The binder covers a patch of strands and neighbouring loops on a bacterial cupin type-2 domain-containing protein, a surface that mixes hydrophobic and charged side chains. The binder is a nanobody, with three variable loops called CDR1, CDR2 and CDR3. All structures and binding changes here are computational predictions, not observations.

Target sequence: MDHKHSTPTHQALDVAPFGARLSAAHSSVLFKAEDLEVIRVVLRHGQTLPPHRVPGSVSLQCLEGRLEVMIGQTVHELSAKQLIHLPANMPHAVRALEDSSAIATIVLCSA

Starting binder: QVQLVESGGGLVQPGRSLRLSCAASGYISSDRYMAWYRQAPGKQRELVASIYGRKYKDYADSVKGRFTISRDNGKNTVYLQMNSLKPEDTAVYYCNVGFLGYWGQGTQVTVSS

Backbone model:
């Protein structure tokens, strides 16, 4: 019977802007723990993450490009080096105003 | 890469039931946010139901009490049980994996008297 006492082995992840490589980049999971998930989000100009809500807070940090973020009925612009809190249980949507990448940190509600 | 395949749609009479399946392949965590959306002709795609982990579920007001979302992590599959179907439920149903942005190709549900 295996015991799982370890936390995941932590290694620094490179999250620098893709720059010229952005055109070939895709969204991917950077890591997922029991109570936290971190995703590198890539959106092309005009692409959206459709309206939805989640039970945990989300931190969305723009690394490059420019995003339009709707929270409830309020629209915000999020530029490189900016971060915004997406409150738990509040509908939100994202649209890329130009090719962009971002870090989404998602609080998971464990059972 | 991730692929999502929806199945289980069809033509049914009002008041009947259907069960949709969304099978995922590729790299997807078993506890990931997954959701069902639907889109009727000429309308915007709308959220129907979502599941986060095994227990956290959310539903659009229009389907509460009639639809149930669930998952089988062993099969990497999310289900949508649709009971008491109404003509207004007619749409293409899509599954989605949230911030990763992957979508299935959709499955048609038609509820017609």
């Amino acid at each position: 019977m295996d015991h799982k006492h370890s936390t995941p082995t932590h290694q620094a992840l490179d999250v620098a802007p893709f720059g010229a490589r952005l055109s070939a980049a895709h969204s991917s999971v950077l890591f997922k723990a029991e109570d936290l998930e971190v995703i590198r989000v890539v959106l092309r100009h005009g692409q959206t993450l459709p309206p939805h809500r989640v039970p945990g807070s989300v931190s969305l940090q723009c690394l490059e490009g420019r995003l339009e973020v709707m929270i409830g009925q309020t629209v915000h612009e999020l530029s490189a080096k900016q971060l915004i809190h997406l409150p738990a249980n509040m509908p939100h949507a994202v649209r890329a105003l130009e090719d962009s990448s971002a870090i989404a940190t998602i609080v998971l509600c464990s059972a | 890469q991730v692929q999502l395949v929806e199945s289980g749609g069809g033509l049914v009479q009002p008041g009947r039931s259907l069960r949709l399946s969304c099978a995922a392949s590729g790299y997807i965590s078993s506890d990931r946010y997954m959701a069902w959306y639907r889109q009727a002709p000429g309308k915007q795609r709308e959220l129907v139901a979502s599941i986060y982990g095994r227990k956290y579920k959310d539903y659009a007001d229009s389907v509460k009490g009639r639809f149930t979302i669930s998952r089988d992590n062993g099969k990497n599959t999310v289900y949508l049980q649709m009971n008491s179907l109404k003509p207004e439920d007619t749409a293409v149903y899509y599954c989605n994996v949230g911030f990763l942005g992957y979508w299935g190709q959709g499955t048609q549900v038609t509820v017609s008297s």

Residues are numbered sequentially along each chain, not by an antibody scheme. Every substitution is in the binder, and each candidate is compared with the reference, the best design so far.

## Candidate 1

Problem: What follows from leucine in place of Gly98 and glutamine in place of Leu100, both in CDR3?

Solution: The pair is expected to enhance affinity and becomes the reference. Gly98 only grazes the target's Leu49, whereas leucine packs against Leu49, Pro50 and His52. Gln100 keeps the target's Ser27 but gives up Ser28, Val29 and Ile39, and binder Arg32 loses its salt bridge to target Glu37. The added hydrophobic packing may outweigh these losses, though neither substitution is isolated.

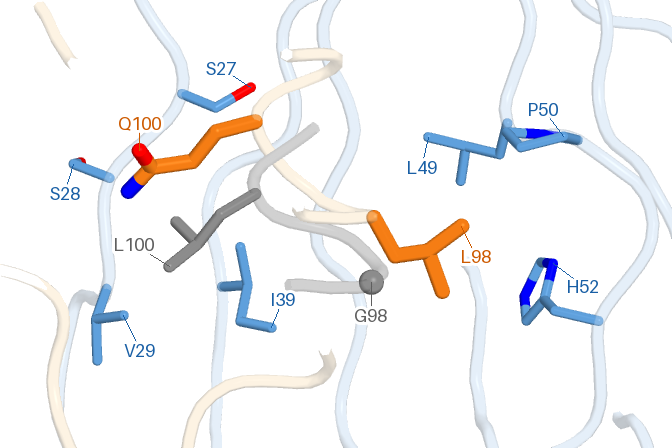
Leu98 and Gln100 near target Ser27, Ile39, Leu49 and His52, with old side chains gray, new ones orange and target residues blue. Throughout, dashed lines are the polar contacts of just the one model drawn; the text counts only contacts that most of the models share.

## Candidate 2

Problem: How does histidine in place of Asp58 (CDR2) fare with aspartate in place of Phe99 (CDR3)?

Solution: The predicted loss is large, and no reliable pose emerges. In the reference, Asp58 forms a salt bridge with the target's Arg53, and Phe99 rests on its Ile39, Val41, Leu49 and Ile106. A charge probably suits that hydrophobic patch poorly, but either substitution could contribute.

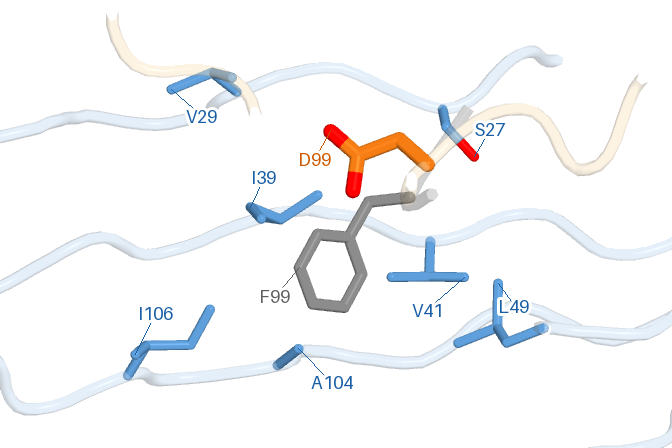
Aspartate in place of Phe99, overlaid on the earlier pose near target Ile39, Val41, Leu49 and Ile106.

## Candidate 3

Problem: What does threonine in place of Leu98 do in CDR3?

Solution: It ranks far worse. Threonine keeps the target's His52 but loses Leu49 and Pro50, while binder Phe99 trades target Leu49 for Val54. A shorter, more polar side chain seems to fill this space poorly.

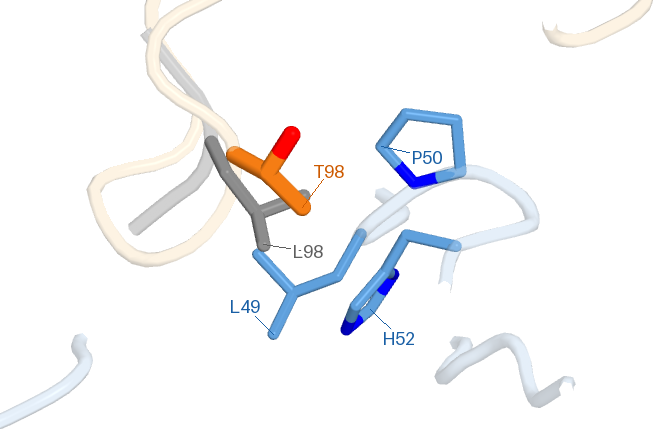
Threonine in place of Leu98, with target Leu49, Pro50 and His52.

## Candidate 4

Problem: What comes of proline in place of Tyr33 (CDR1) and phenylalanine in place of Tyr52 (CDR2)?

Solution: The predicted effect is strongly negative, with no dependable pose. Tyr33 normally packs on the target's His52 and Val54 and hydrogen-bonds to its Arg53 backbone. Tyr52 hydrogen-bonds to target Glu37 and lies against Pro55, Ile106 and Leu108. One substitution removes an aromatic ring and the other a hydroxyl, and this candidate cannot separate them.

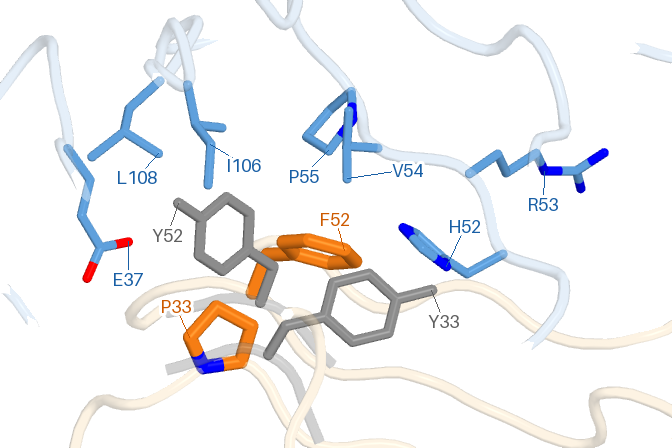
Pro33 and Phe52 with target Glu37, His52, Val54 and Pro55.

## Candidate 5

Problem: How does CDR3 respond to proline in place of Leu98 and leucine in place of Gln100?

Solution: The candidate ranks worse. Leu100 recovers the target's Ser28, Val29 and Ile39, and the salt bridge from binder Arg32 to target Glu37 returns, but Pro98 makes no lasting contact. This suggests that packing at position 98 matters more than the recovered contacts.

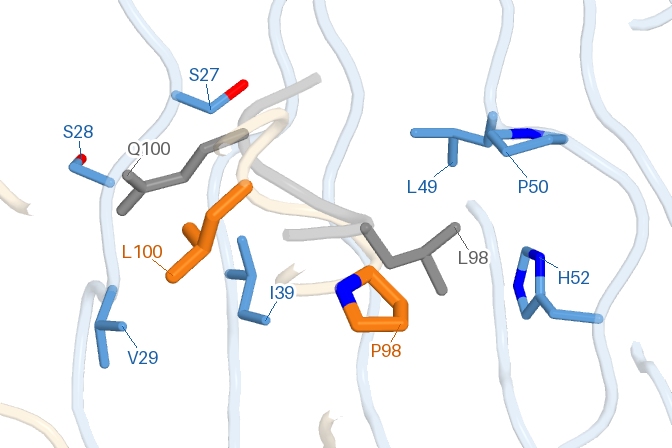
Pro98 and Leu100 with target Val29, Ile39, Leu49 and His52.

## Candidate 6

Problem: What is predicted for valine in place of Tyr52 (CDR2) with serine in place of Gln100 (CDR3)?

Solution: Affinity is expected to fall sharply, and the pose is uncertain. Valine lacks tyrosine's reach across the target's Pro55, Ile106 and Leu108 and cannot replace its hydrogen bond to Glu37. Gln100 touches only target Ser27, so position 52 is the likelier cause.

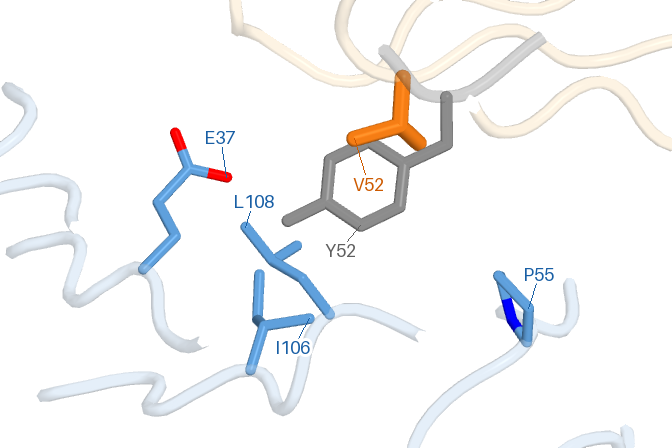
Valine in place of Tyr52, with target Glu37, Pro55, Ile106 and Leu108.

## Candidate 7

Problem: How does glutamine in place of Leu98 fare in CDR3?

Solution: It brings a large predicted loss and no trustworthy pose. Glutamine is about as large as leucine, so its polar amide may be the difficulty beside the target's Leu49 and Pro50.

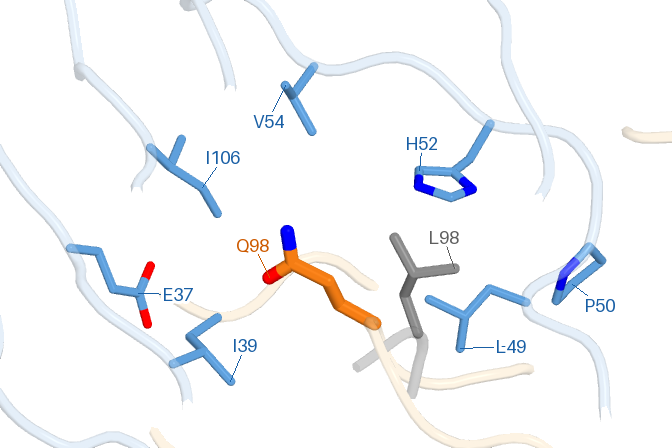
Glutamine in place of Leu98, with target Leu49, Pro50 and His52.

## Candidate 8

Problem: What happens with isoleucine in place of Tyr56 (CDR2) and methionine in place of Phe99 (CDR3)?

Solution: The pair is expected to reduce affinity. Ile56 preserves the contact with target Pro55. Met99 keeps the backbone hydrogen bond to target Ser27 and touches Ser28 and Ile39, but loses Val41, Leu49 and Ile106. A flexible chain may cover this patch less well than a ring.

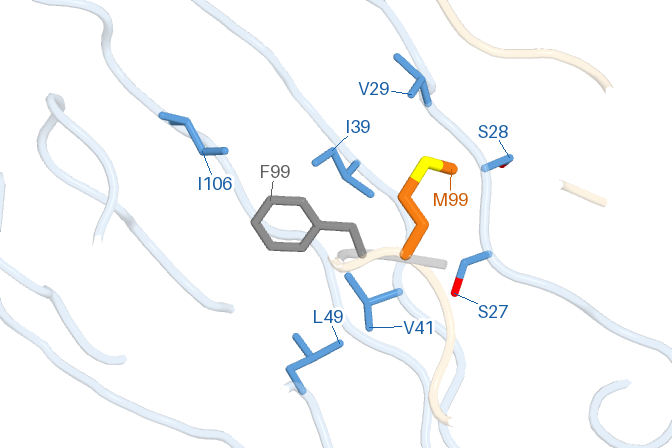
Methionine in place of Phe99, with target Ser27, Ile39, Val41 and Ile106.

## Candidate 9

Problem: What does proline in place of Tyr33 do alone in CDR1?

Solution: It ranks far worse, with no reliable pose. Proline cannot reproduce tyrosine's packing on the target's His52 and Val54, and may distort the loop. This substitution could account for candidate 4, leaving the effect of Phe52 unknown.

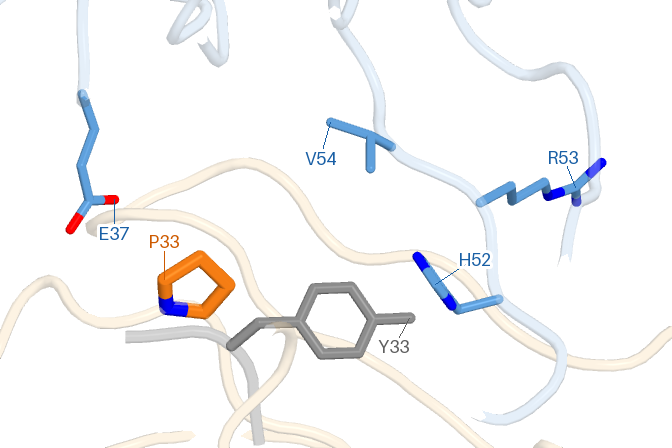
Proline in place of Tyr33, with target His52, Arg53 and Val54.

## Candidate 10

Problem: How does CDR1 take tyrosine in place of Asp31 and phenylalanine in place of Arg32?

Solution: The predicted effect is negative. Tyr31 still touches the target's Lys32 but loses the salt bridge, while Phe32 packs on target Val29, which arginine only brushes. Two aromatic rings may be a poor match near the target's charged Lys32 and Glu37.

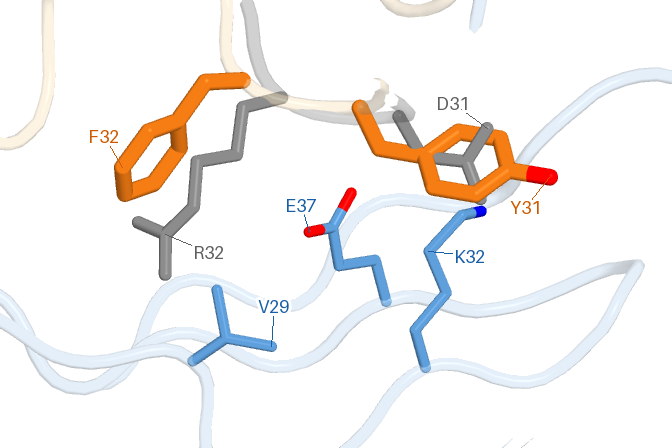
Tyr31 and Phe32 with target Val29, Lys32 and Glu37.

## Candidate 11

Problem: What results from serine in place of Asp58 in CDR2?

Solution: This is a predicted loss. The salt bridge to the target's Arg53 disappears, and serine, short and uncharged, appears to offer little in return.

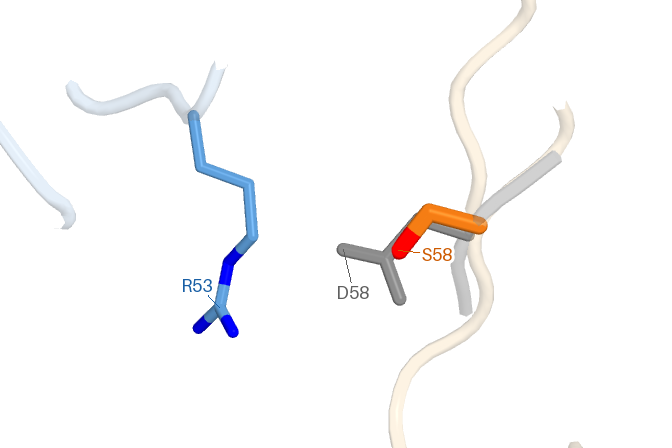
Serine in place of Asp58, with target Arg53.

## Candidate 12

Problem: What results from threonine in place of Asp31 in CDR1?

Solution: This is a predicted gain, and it is carried forward. Threonine gives up the salt bridge to target Lys32 and makes no steady contact itself. However, binder Ser30 gains a backbone hydrogen bond to that lysine, and binder Arg32 packs on it and hydrogen-bonds to the target's Ala33 backbone. The benefit seems to come through these neighbours.

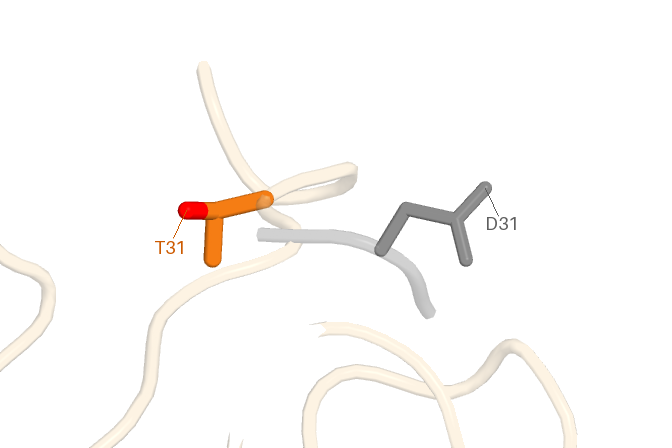
Threonine in place of Asp31, with the old binder overlaid on the new pose.

## Candidate 13

Problem: How does glutamate in place of Tyr52 (CDR2) fare with isoleucine in place of Leu98 (CDR3)?

Solution: The pair is expected to reduce affinity greatly. Ile98 keeps the target's His52, but Glu52 only skims its Pro55, Leu108 and Cys109. The pose shifts, and the newly gained CDR1 contacts vanish. Glutamate plausibly suits neither the hydrophobic surface nor the like charge of target Glu37.

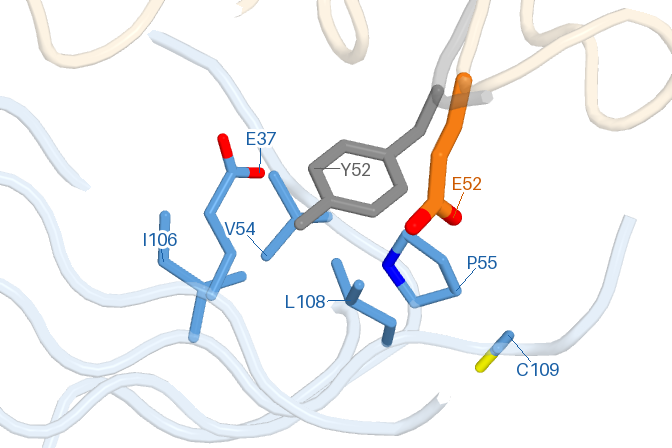
Glutamate in place of Tyr52, with target Glu37, Pro55 and Leu108.

## Candidate 14

Problem: What does arginine in place of Met34 do in CDR1?

Solution: It ranks better and becomes the reference. Neither side chain touches the target consistently, so the contacts do not explain the result.

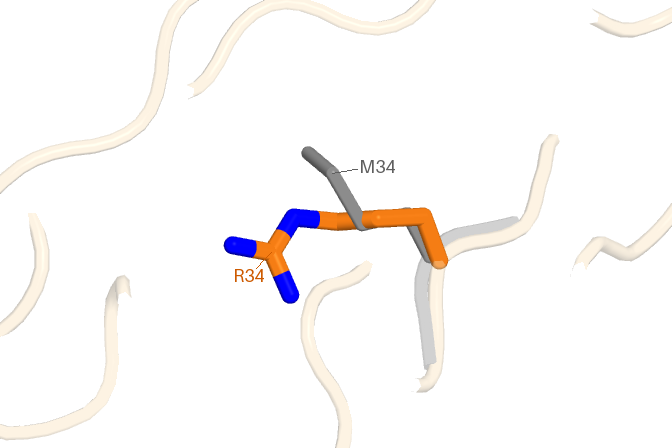
Arginine in place of Met34, with no target residue close enough to draw.

## Candidate 15

Problem: What comes of arginine in place of Gly26 (CDR1) and leucine in place of Phe99 (CDR3)?

Solution: The predicted effect is negative. Position 26 makes no steady contact either way. Leu99 touches only the target's Ser27, losing its Ile39, Val41, Leu49 and Ile106, which again suggests that hydrophobicity alone cannot replace the ring.

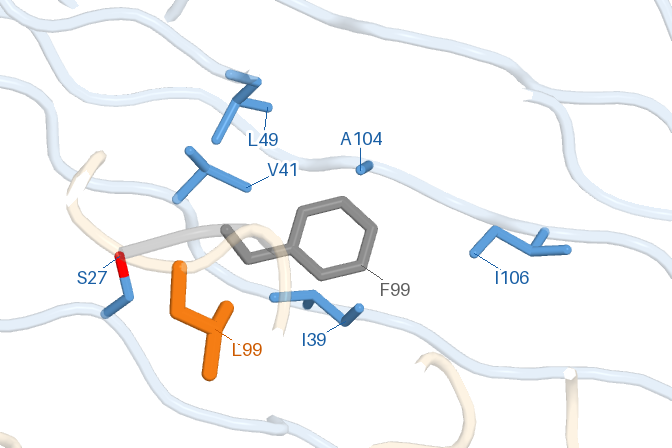
Leucine in place of Phe99, with target Ser27, Ile39, Val41 and Ile106.

## Candidate 16

Problem: What is predicted for asparagine in place of Ser30 (CDR1) with methionine in place of Asp58 (CDR2)?

Solution: Together they are expected to enhance affinity, and both are kept. Asn30 retains the backbone hydrogen bond to target Lys32 and adds packing on Val29. Met58 replaces the salt bridge to target Arg53 with packing, which serine scarcely provides. Either substitution could be responsible.

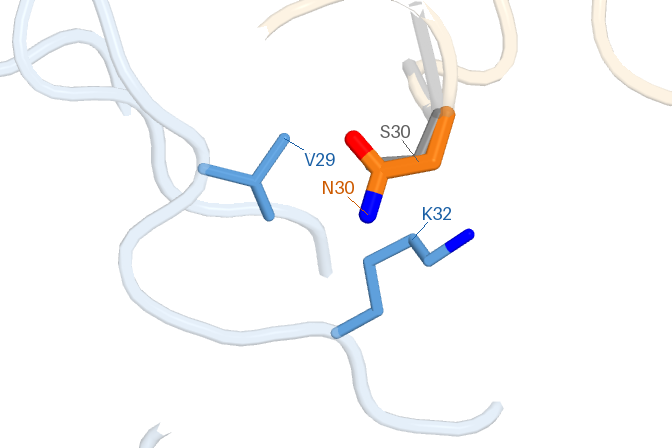
Asparagine in place of Ser30, with target Val29 and Lys32.

## Candidate 17

Problem: How does asparagine in place of Arg32 (CDR1) fare with leucine in place of Gly101 (CDR3)?

Solution: The candidate ranks far worse. Asn32 hydrogen-bonds to the target's Lys32 and Glu37 but loses arginine's bonds to the Ala33 and Leu36 backbone. Leu101 packs on target Gln47, which glycine hardly touches. Lost reach at position 32 or added bulk at 101 may be to blame.

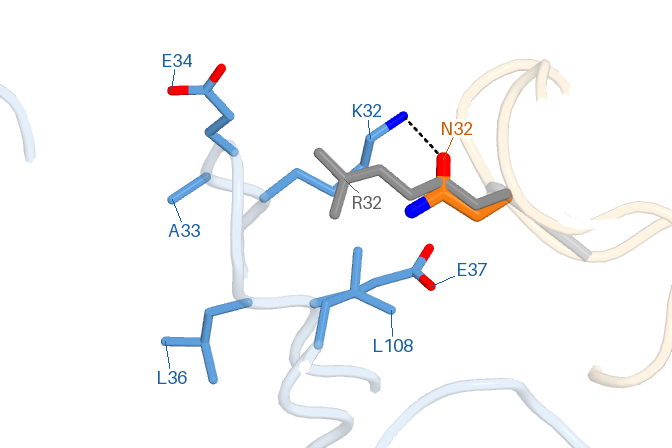
Asparagine in place of Arg32, with target Lys32, Ala33, Leu36 and Glu37.

## Candidate 18

Problem: What does glutamine in place of Tyr52 do in CDR2?

Solution: The predicted loss is large, and no dependable pose is found. Glutamine can form hydrogen bonds, but it probably cannot replace the ring's packing on the target's Val54, Pro55, Ile106 and Leu108.

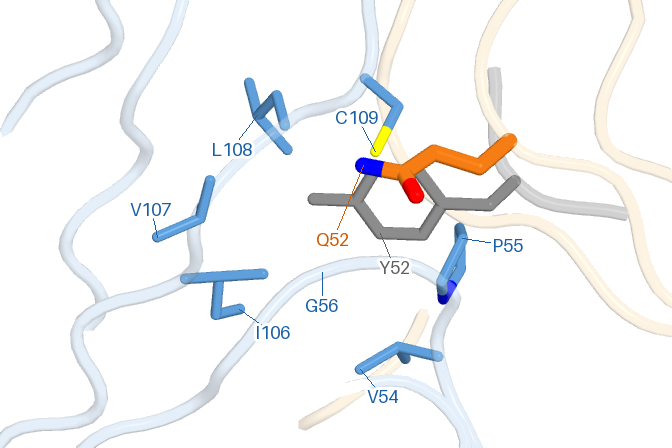
Glutamine in place of Tyr52, with target Val54, Pro55, Ile106 and Leu108.

## What the predictions favor

The best design is candidate 16, which carries Asn30, Thr31, Arg34, Met58, Leu98 and Gln100. It ranks far better than the starting binder, and its interface is predicted with confidence.

Final binder: QVQLVESGGGLVQPGRSLRLSCAASGYISNTRYRAWYRQAPGKQRELVASIYGRKYKMYADSVKGRFTISRDNGKNTVYLQMNSLKPEDTAVYYCNVLFQGYWGQGTQVTVSS

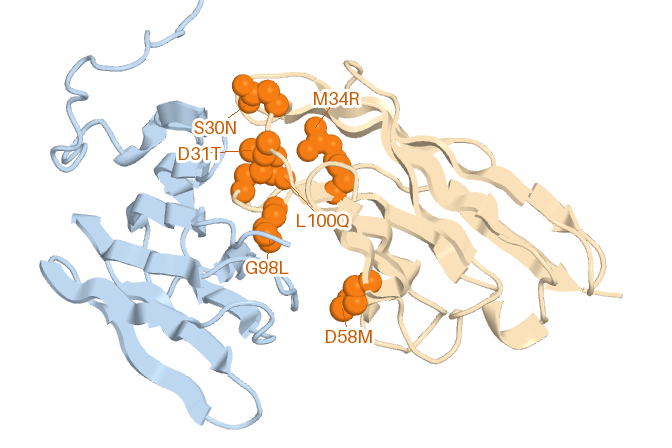
The final complex, with the target pale blue, the binder pale orange and side chains that differ from the start as orange spheres.

The predictions favor an aromatic core in the binder: Tyr33 against the target's His52 and Val54, Tyr52 between its Glu37 and the surface around Pro55 and Leu108, and Phe99 on its Ile39, Val41, Ala104 and Ile106. Binder position 98 does best with hydrophobic leucine beside target Leu49 and His52. Framework residues Tyr37 and Trp103, never varied, rest on target Pro50.

Around this core, the predictions favor the long Arg32 reaching the backbone of target Ala33 and Leu36, threonine over aspartate at binder position 31, and Arg34 for reasons the contacts leave open. Binder position 58 appears to need a side chain that engages target Arg53, by charge or by packing. The choices to avoid are proline at binder position 33, polar residues or proline at 98, and non-aromatic residues at 52 or 99, although the evidence for 99 comes only from paired substitutions.